Target, bacterial holo-[acyl-carrier-protein] synthase: MAMKFIGIGNDIVEIERISKAIGKNGFKERVFTSKEIAQIQEKGDKAESYAGRFSAKEAISKALGTGVRGFNLVDIEILNNSLGKPEVTLKGNLENKNDRFIVDISISHCKEYATAVAIIMEREVK

Starting nanobody (VHH): EVQLVESGGGLVQPGRSLTLSCAASGFISSAIFIGWYRQAPGKQRELVAAIVRELTYYADSVKGRFTISRDNAKNSIYLQMNSLRPEDTALYYCALIMRSSSAEFPGFKWYWGQGTQVTVSS

Computed backbone of the complex, before any changes:
């Protein structure tokens, strides 16, 4: 299978920082899709869930590097599947990359921090 | 805490084969990224081959000639290099990304070997 390596990125964020930010007007909706918000609320609306996805979106942004521009964090949708595994969908300004990019993420957190790593590869499409 | 030691490099003639090995002191089954990089004199380090979960990547310059593999039971990573060319001459490094073992701070850490030299020359 023909694959191109796009990049690796990581990010770490204080959960308290995200907890405060999502209480401010417009931040939650500028960063998270309505589906993400609904899924997080369904599972208890916990700050670490927002922080985990935030750090993953930042890690994805870093992995994309300088070669992909003009997108917002809400253009990256991260939803857990029925097995609890996070899956990435590229939307909006990134939608033309969704069929070509394989975006693999891992998320971790402790009491105070959330962190994520993203690895992005591109398959050749005809 | 995880140490990587490459071996299997050497001087070979064009068209010949080499197998590089990378022995890890920790369990590689938990690695989220496994890769071989190379650095030729005066050039930047480049990714040659990688395993991410069950997917493999190869640089265009080595596709069809190189094969990356892993043996989780032996904590070893391999690069089979066939049909070697002079432009494959480089210092070859294995690399891993693993979850940090620190209980106080979550994270992901790169681990690098010291490298093994491959020289392809008449």
């Amino acid at each position: 299978m023909a694959m191109k390596f796009i990049g690796i990125g990581n990010d770490i964020v204080e959960i308290e920082r995200i907890s405060k930010a999502i209480g401010k007007n417009g931040f939650k909706e500028r960063v998270f899709t309505s589906k993400e918000i609904a899924q997080i609320q369904e599972k208890g609306d916990k700050a670490e869930s927002y922080a985990g996805r935030f750090s993953a979106k930042e890690a994805i942004s870093k992995a994309l590097g300088t070669g992909v521009r003009g997108f917002n964090l809400v253009d990256i949708e991260i939803l857990n599947n029925s097995l609890g595994k996070p899956e990435v969908t590229l939307k909006g300004n990134l939608e033309n990359k969704n069929d070509r990019f394989i975006v693999d993420i891992s998320i971790s957190h402790c009491k105070e921090y959330a962190t994520a790593v993203a690895i992005i590869m591109e398959r050749e499409v005809k | 805490e995880v140490q990587l030691v490459e071996s299997g490099g050497g001087l070979v003639q064009p068209g010949r084969s080499l197998t590089l090995s990378c022995a890890a002191s920790g369990f590689i089954s938990s690695a989220i990224f496994i890769g071989w990089y190379r650095q030729a004199p005066g050039k930047q380090r480049e990714l040659v081959a990688a395993i991410v979960r069950e997917l493999t990547y190869y640089a265009d310059s080595v596709k069809g000639r190189f094969t990356i593999s892993r043996d989780n039971a032996k904590n070893s990573i391999y690069l089979q290099m066939n049909s070697l060319r002079p432009e494959d001459t480089a210092l070859y490094y294995c690399a891993l990304i693993m979850r940090s073992s620190s209980a106080e701070f979550p994270g992901f850490k790169w681990y690098w070997g010291q490298g093994t030299q491959v020289t392809v020359s008449s």

The site lay mainly on target β-strands. It included a hydrophobic group (Phe5, Ile8, Ile102, Val117, Ile119, Met121), a polar stretch (Asp104, Ser106, Ser108) and a loop bearing Cys110 and Glu112. All structures were computed, so every effect on binding is a prediction, not a measurement. Each nanobody mutant was built from and compared with the reference, the best design at that point. Numbering is sequential along each chain.

Arg99Lys+Glu104Tyr altered CDR3 of the starting design, whose placement on the target was too uncertain to assign contacts. Once both substitutions were present, predicted affinity was higher, and this mutant became the reference. Lys99 grazed target Ser108, and Tyr104 grazed target Cys110. Such light contacts did not explain the gain, and neither substitution could be credited alone.

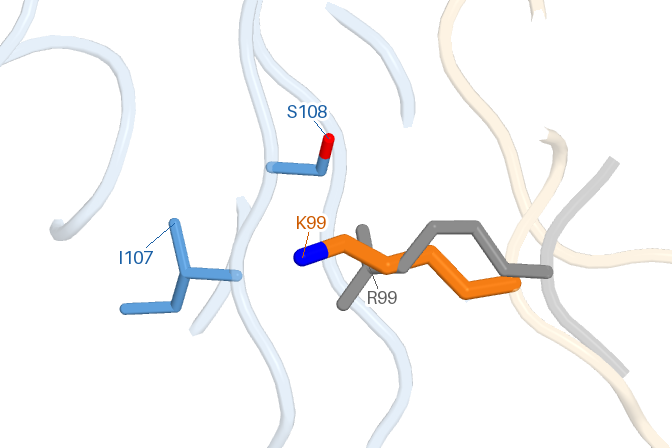
Arg99Lys near target Ile107 and Ser108, with the old side chain gray, the new one orange and target residues blue. Only one of the repeated predictions is pictured each time, with dashes for its possible hydrogen bonds; the text follows the consensus of the predictions, so the two can differ.

Arg53His+Leu55Thr changed CDR2. Arg53 formed a salt bridge with target Asp104, close to the like-charged Lys85, while Leu55 rested on target Ile102 and Met121. Versus the reference, this mutant was predicted to be a much weaker binder. It could not be placed reliably. Histidine, short and mostly neutral, probably could not sustain the bridge, and threonine offered less nonpolar surface.

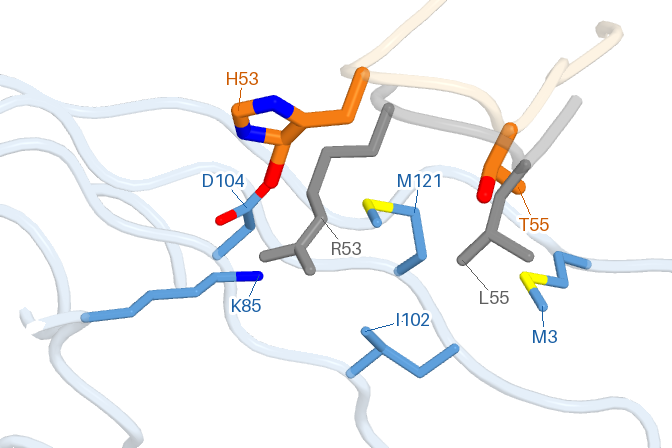
Arg53His+Leu55Thr with target Lys85, Ile102, Asp104 and Met121.

Pro106Ser replaced a CDR3 proline nestled against target His109, Cys110, Tyr113 and Thr115. Modelled recognition of the target was far poorer than in the reference, with no dependable binding geometry. The proline ring may have both filled space and restrained the loop.

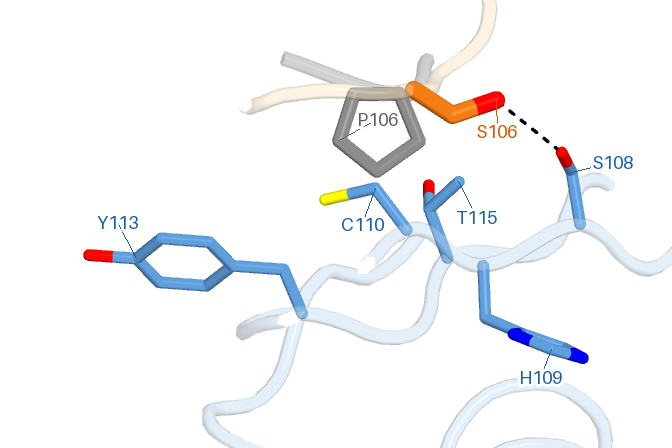
Pro106Ser with target His109, Cys110, Tyr113 and Thr115.

Arg53Tyr+Tyr58Leu replaced the partner of target Asp104 and a CDR2 tyrosine that brushed target Met3. Its computed binding underperformed the reference, and its contacts were unresolved. Losing the positive charge was a plausible cause, although Tyr58Leu may have contributed.

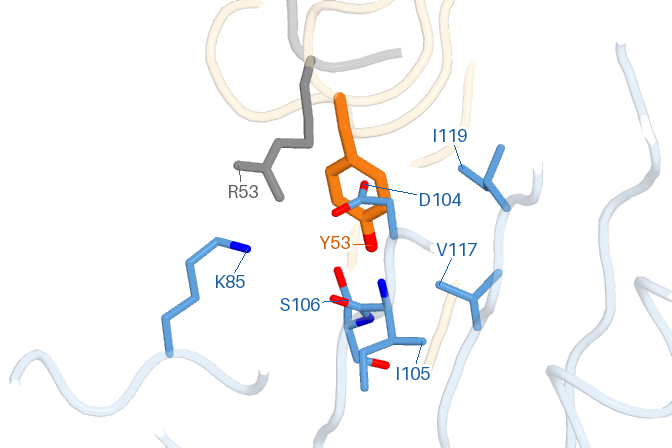
Arg53Tyr overlaid on the reference pose, with target Lys85, Asp104 and Ser106.

Phe33Glu+Ile97Leu altered CDR1 Phe33, which lay against target Phe5, Ile8 and Ile119, and CDR3 Ile97, which also met Ile8. With this pair in place, expected affinity was much lower, and the model settled on no clear orientation. Burying a carboxylate among hydrophobic side chains was probably costly.

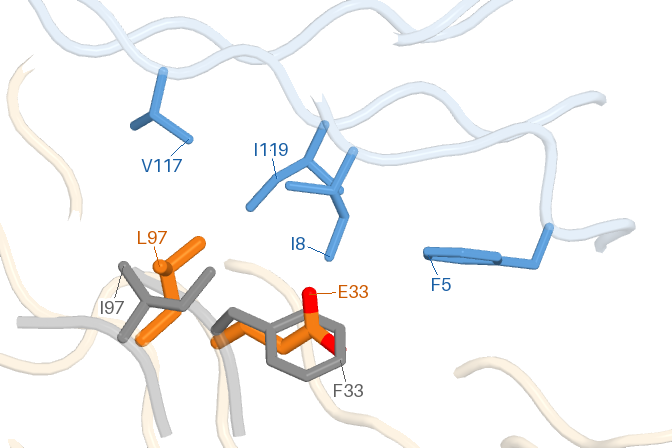
Phe33Glu+Ile97Leu overlaid on the reference pose, with target Phe5, Ile8 and Ile119.

Pro106Phe+Phe108Leu exchanged the proline beside the target's Cys110 loop and CDR3 Phe108, which spanned target Ser106 to Ser108 and Thr115 to Val117. The mutant was modelled as a far weaker binder than the reference, without a trustworthy interface. The likely causes, a looser backbone and loss of a flat ring across two strands, could not be separated.

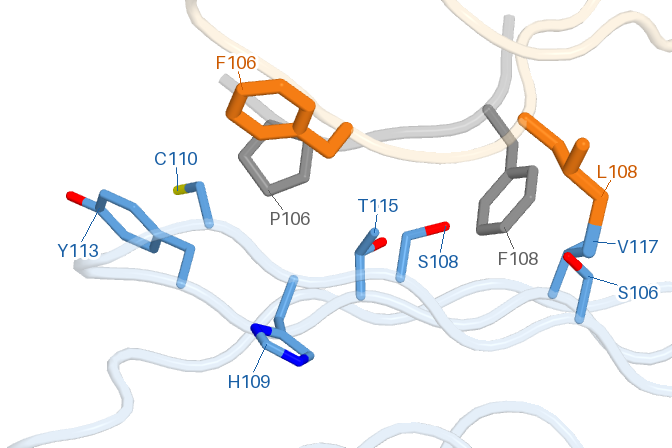
Pro106Phe+Phe108Leu with target Ser106, Ser108, Cys110, Tyr113 and Val117.

Phe108Gly removed the side chain covering those two strands. Predicted recognition fell far below that of the reference, and no contacts could be assigned. This single substitution implicated Phe108 directly, presumably through lost packing or added flexibility.

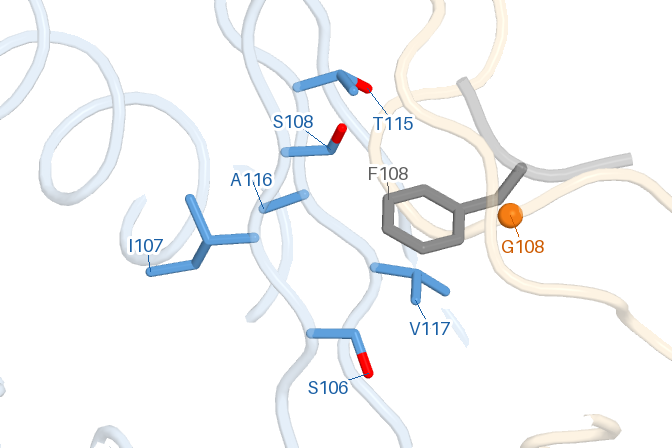
Phe108Gly overlaid on the reference pose, with target Ser106, Ser108, Thr115 and Val117.

Phe33Ile substituted a branched aliphatic group for the ring contacting target Phe5, Ile8 and Ile119. Modelled binding greatly underperformed the reference, leaving the nanobody's position uncertain. Hydrophobicity alone seemed insufficient, and the patch probably needed phenylalanine's reach or shape.

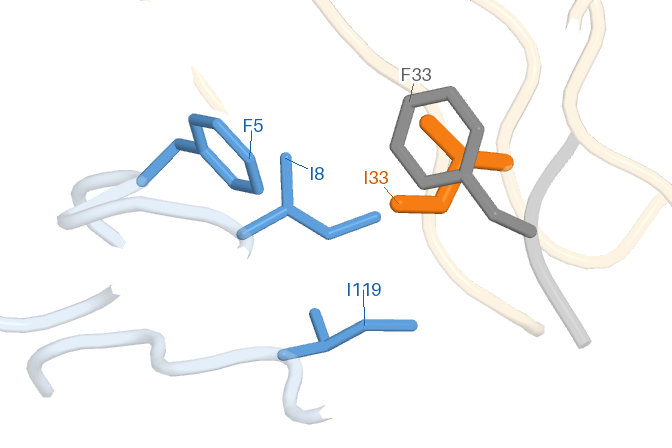
Phe33Ile with target Phe5, Ile8 and Ile119.

Tyr104Pro changed the CDR3 residue that skimmed target Cys110. With proline present, predicted affinity was essentially unchanged, and the reference kept Tyr104. Pro104 made the same marginal contact, suggesting that the aromatic ring contributed little in this background.

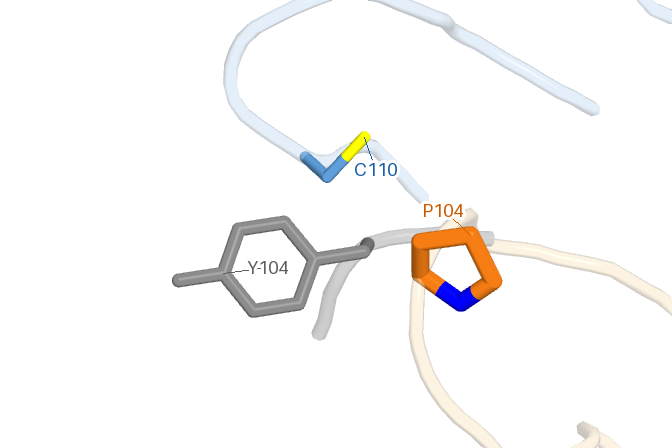
Tyr104Pro with target Cys110.

Leu55Tyr enlarged the CDR2 side chain lying on target Ile102 and Met121. Versus the reference, this mutant was predicted to be the stronger binder, and it was carried forward. Tyr55 engaged the same two residues, so the benefit may have come from a broad ring covering them more fully.

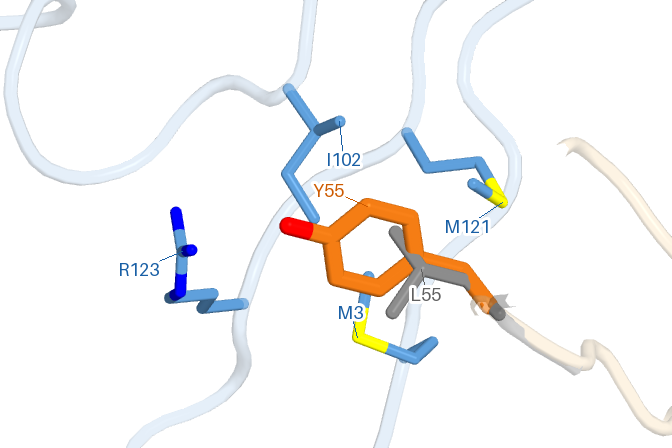
Leu55Tyr with target Met3, Ile102, Met121 and Arg123.

Tyr55Leu+Phe108Asn restored leucine opposite target Ile102 and Met121 and put a small amide in place of the strand-spanning ring. Computed recognition was much poorer than in the reference, and no credible complex emerged. The reversion gave up the preceding gain, but the size of the drop suggested a further penalty from Asn108.

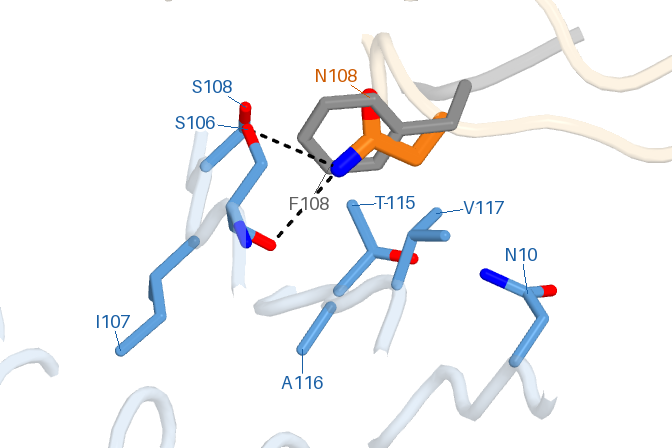
Phe108Asn with target Asn10, Ser106, Ser108, Thr115 and Val117.

Arg53Lys+Phe108Tyr made conservative changes to the residue paired with target Asp104 and the ring beside target Val117. Predicted binding fell far short of the reference, with an ill-defined interface. Lysine may have missed arginine's bridging geometry, or the added hydroxyl may have lacked room, but neither substitution was examined alone.

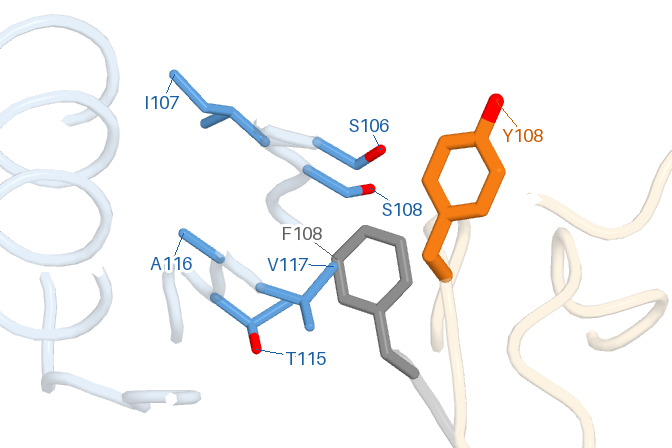
Phe108Tyr with target Ser106, Ile107, Ser108, Ala116 and Val117.

Phe108Gln introduced a flexible amide where the ring met the target strands carrying Ser106 and Val117. Once it was in the sequence, modelled affinity was far lower, and the binding mode was undetermined. Despite the neighbouring serines and threonine, this surface appeared to prefer a nonpolar face to a hydrogen-bonding group.

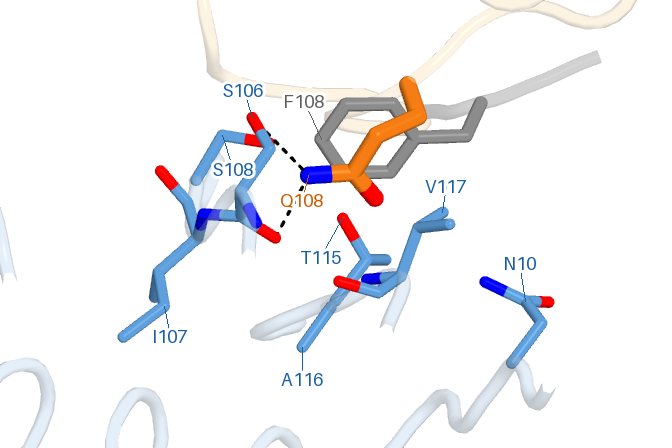
Phe108Gln with target Asn10, Ser106, Ser108, Thr115 and Val117.

Ile97Phe+Phe108Asn added a ring at the position contacting target Ile8 and removed the one over the two strands. The mutant was expected to bind much more weakly than the reference and had no reliable placement. Phe97 apparently did not compensate for losing Phe108, though its own effect remained unknown.

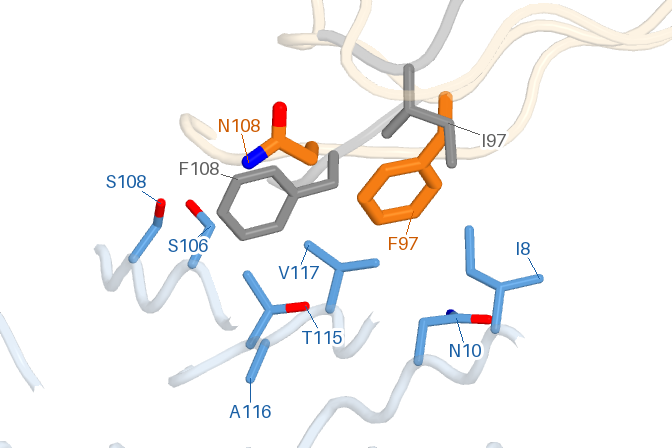
Ile97Phe+Phe108Asn with target Ile8, Ser106, Ser108 and Val117.

Phe105Tyr added a hydroxyl to a CDR3 ring seated against target Ile12 and Tyr113. Predicted recognition roughly equalled that of the reference, which retained Phe105. Tyr105 made only a glancing contact with target Cys110, and the contacts did not explain why the lost packing was tolerated.

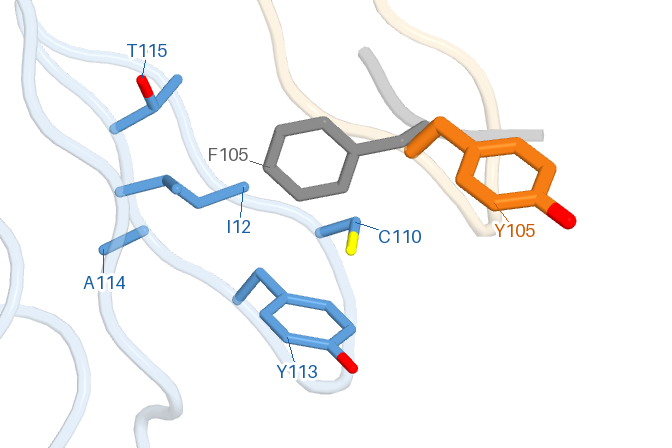
Phe105Tyr with target Ile12, Cys110, Tyr113 and Thr115.

Ile32Leu+Gly107Gln changed CDR1 Ile32, which leaned on target Ser106 and Val117, and CDR3 Gly107, which just reached target Thr115. Computed binding far outperformed the reference, and both substitutions were kept. Leu32 retained only the Ser106 contact, while Gln107 brushed target Ile12. Elsewhere, Tyr104 now packed against target Cys110 and hydrogen-bonded to Glu112, Phe105 gained target His109, and Pro106 lost its packing against Cys110. A resettling of CDR3 may therefore have produced the gain, which could not be assigned to either substitution.

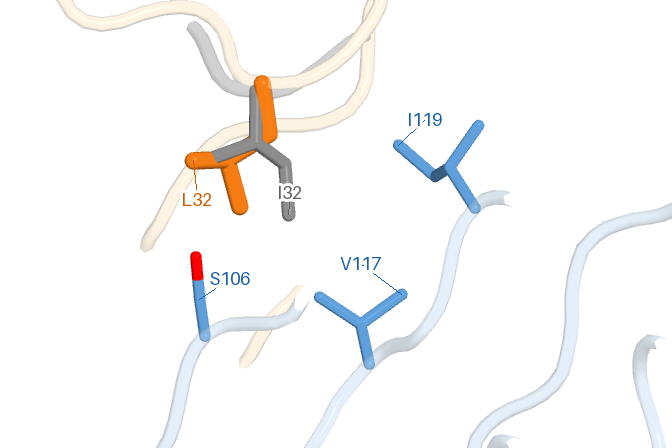
Ile32Leu with target Ser106, Val117 and Ile119.

This mutant was the best overall and was predicted, with a confidently modelled interface, to bind far better than the starting design. It carried Ile32Leu+Leu55Tyr+Arg99Lys+Glu104Tyr+Gly107Gln.

Final nanobody: EVQLVESGGGLVQPGRSLTLSCAASGFISSALFIGWYRQAPGKQRELVAAIVREYTYYADSVKGRFTISRDNAKNSIYLQMNSLRPEDTALYYCALIMKSSSAYFPQFKWYWGQGTQVTVSS

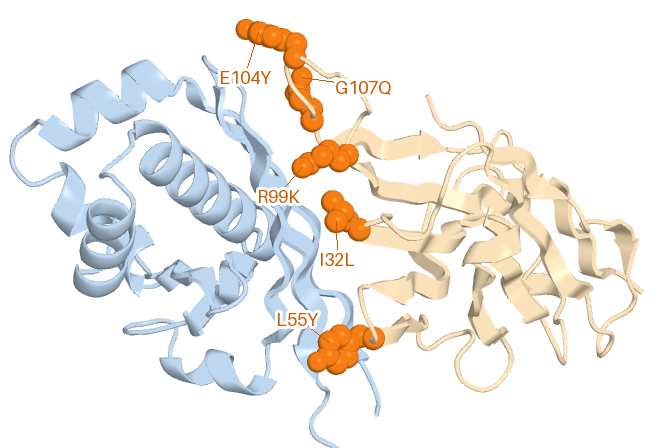
The final complex, with the target pale blue, the nanobody pale orange and side chains differing from the start as orange spheres.

Overall, the predictions favored a binder that laid aromatic rings on the target's strands: Phe33 on the Phe5, Ile8 and Ile119 patch, Phe108 across the Ser106 and Val117 strands, and Tyr55 on Ile102 and Met121. They also favored Pro106, whose backbone hydrogen-bonded to target Ser108 in the final model, and probably Arg53 opposite target Asp104, although that arginine was never replaced alone. Lys99 with Tyr104, and Leu32 with Gln107, were supported as pairs, while binder positions 104 and 105 each tolerated an alternative. The models argued against smaller or polar side chains at binder position 108, an aliphatic or acidic residue at 33, and removal of the proline at 106.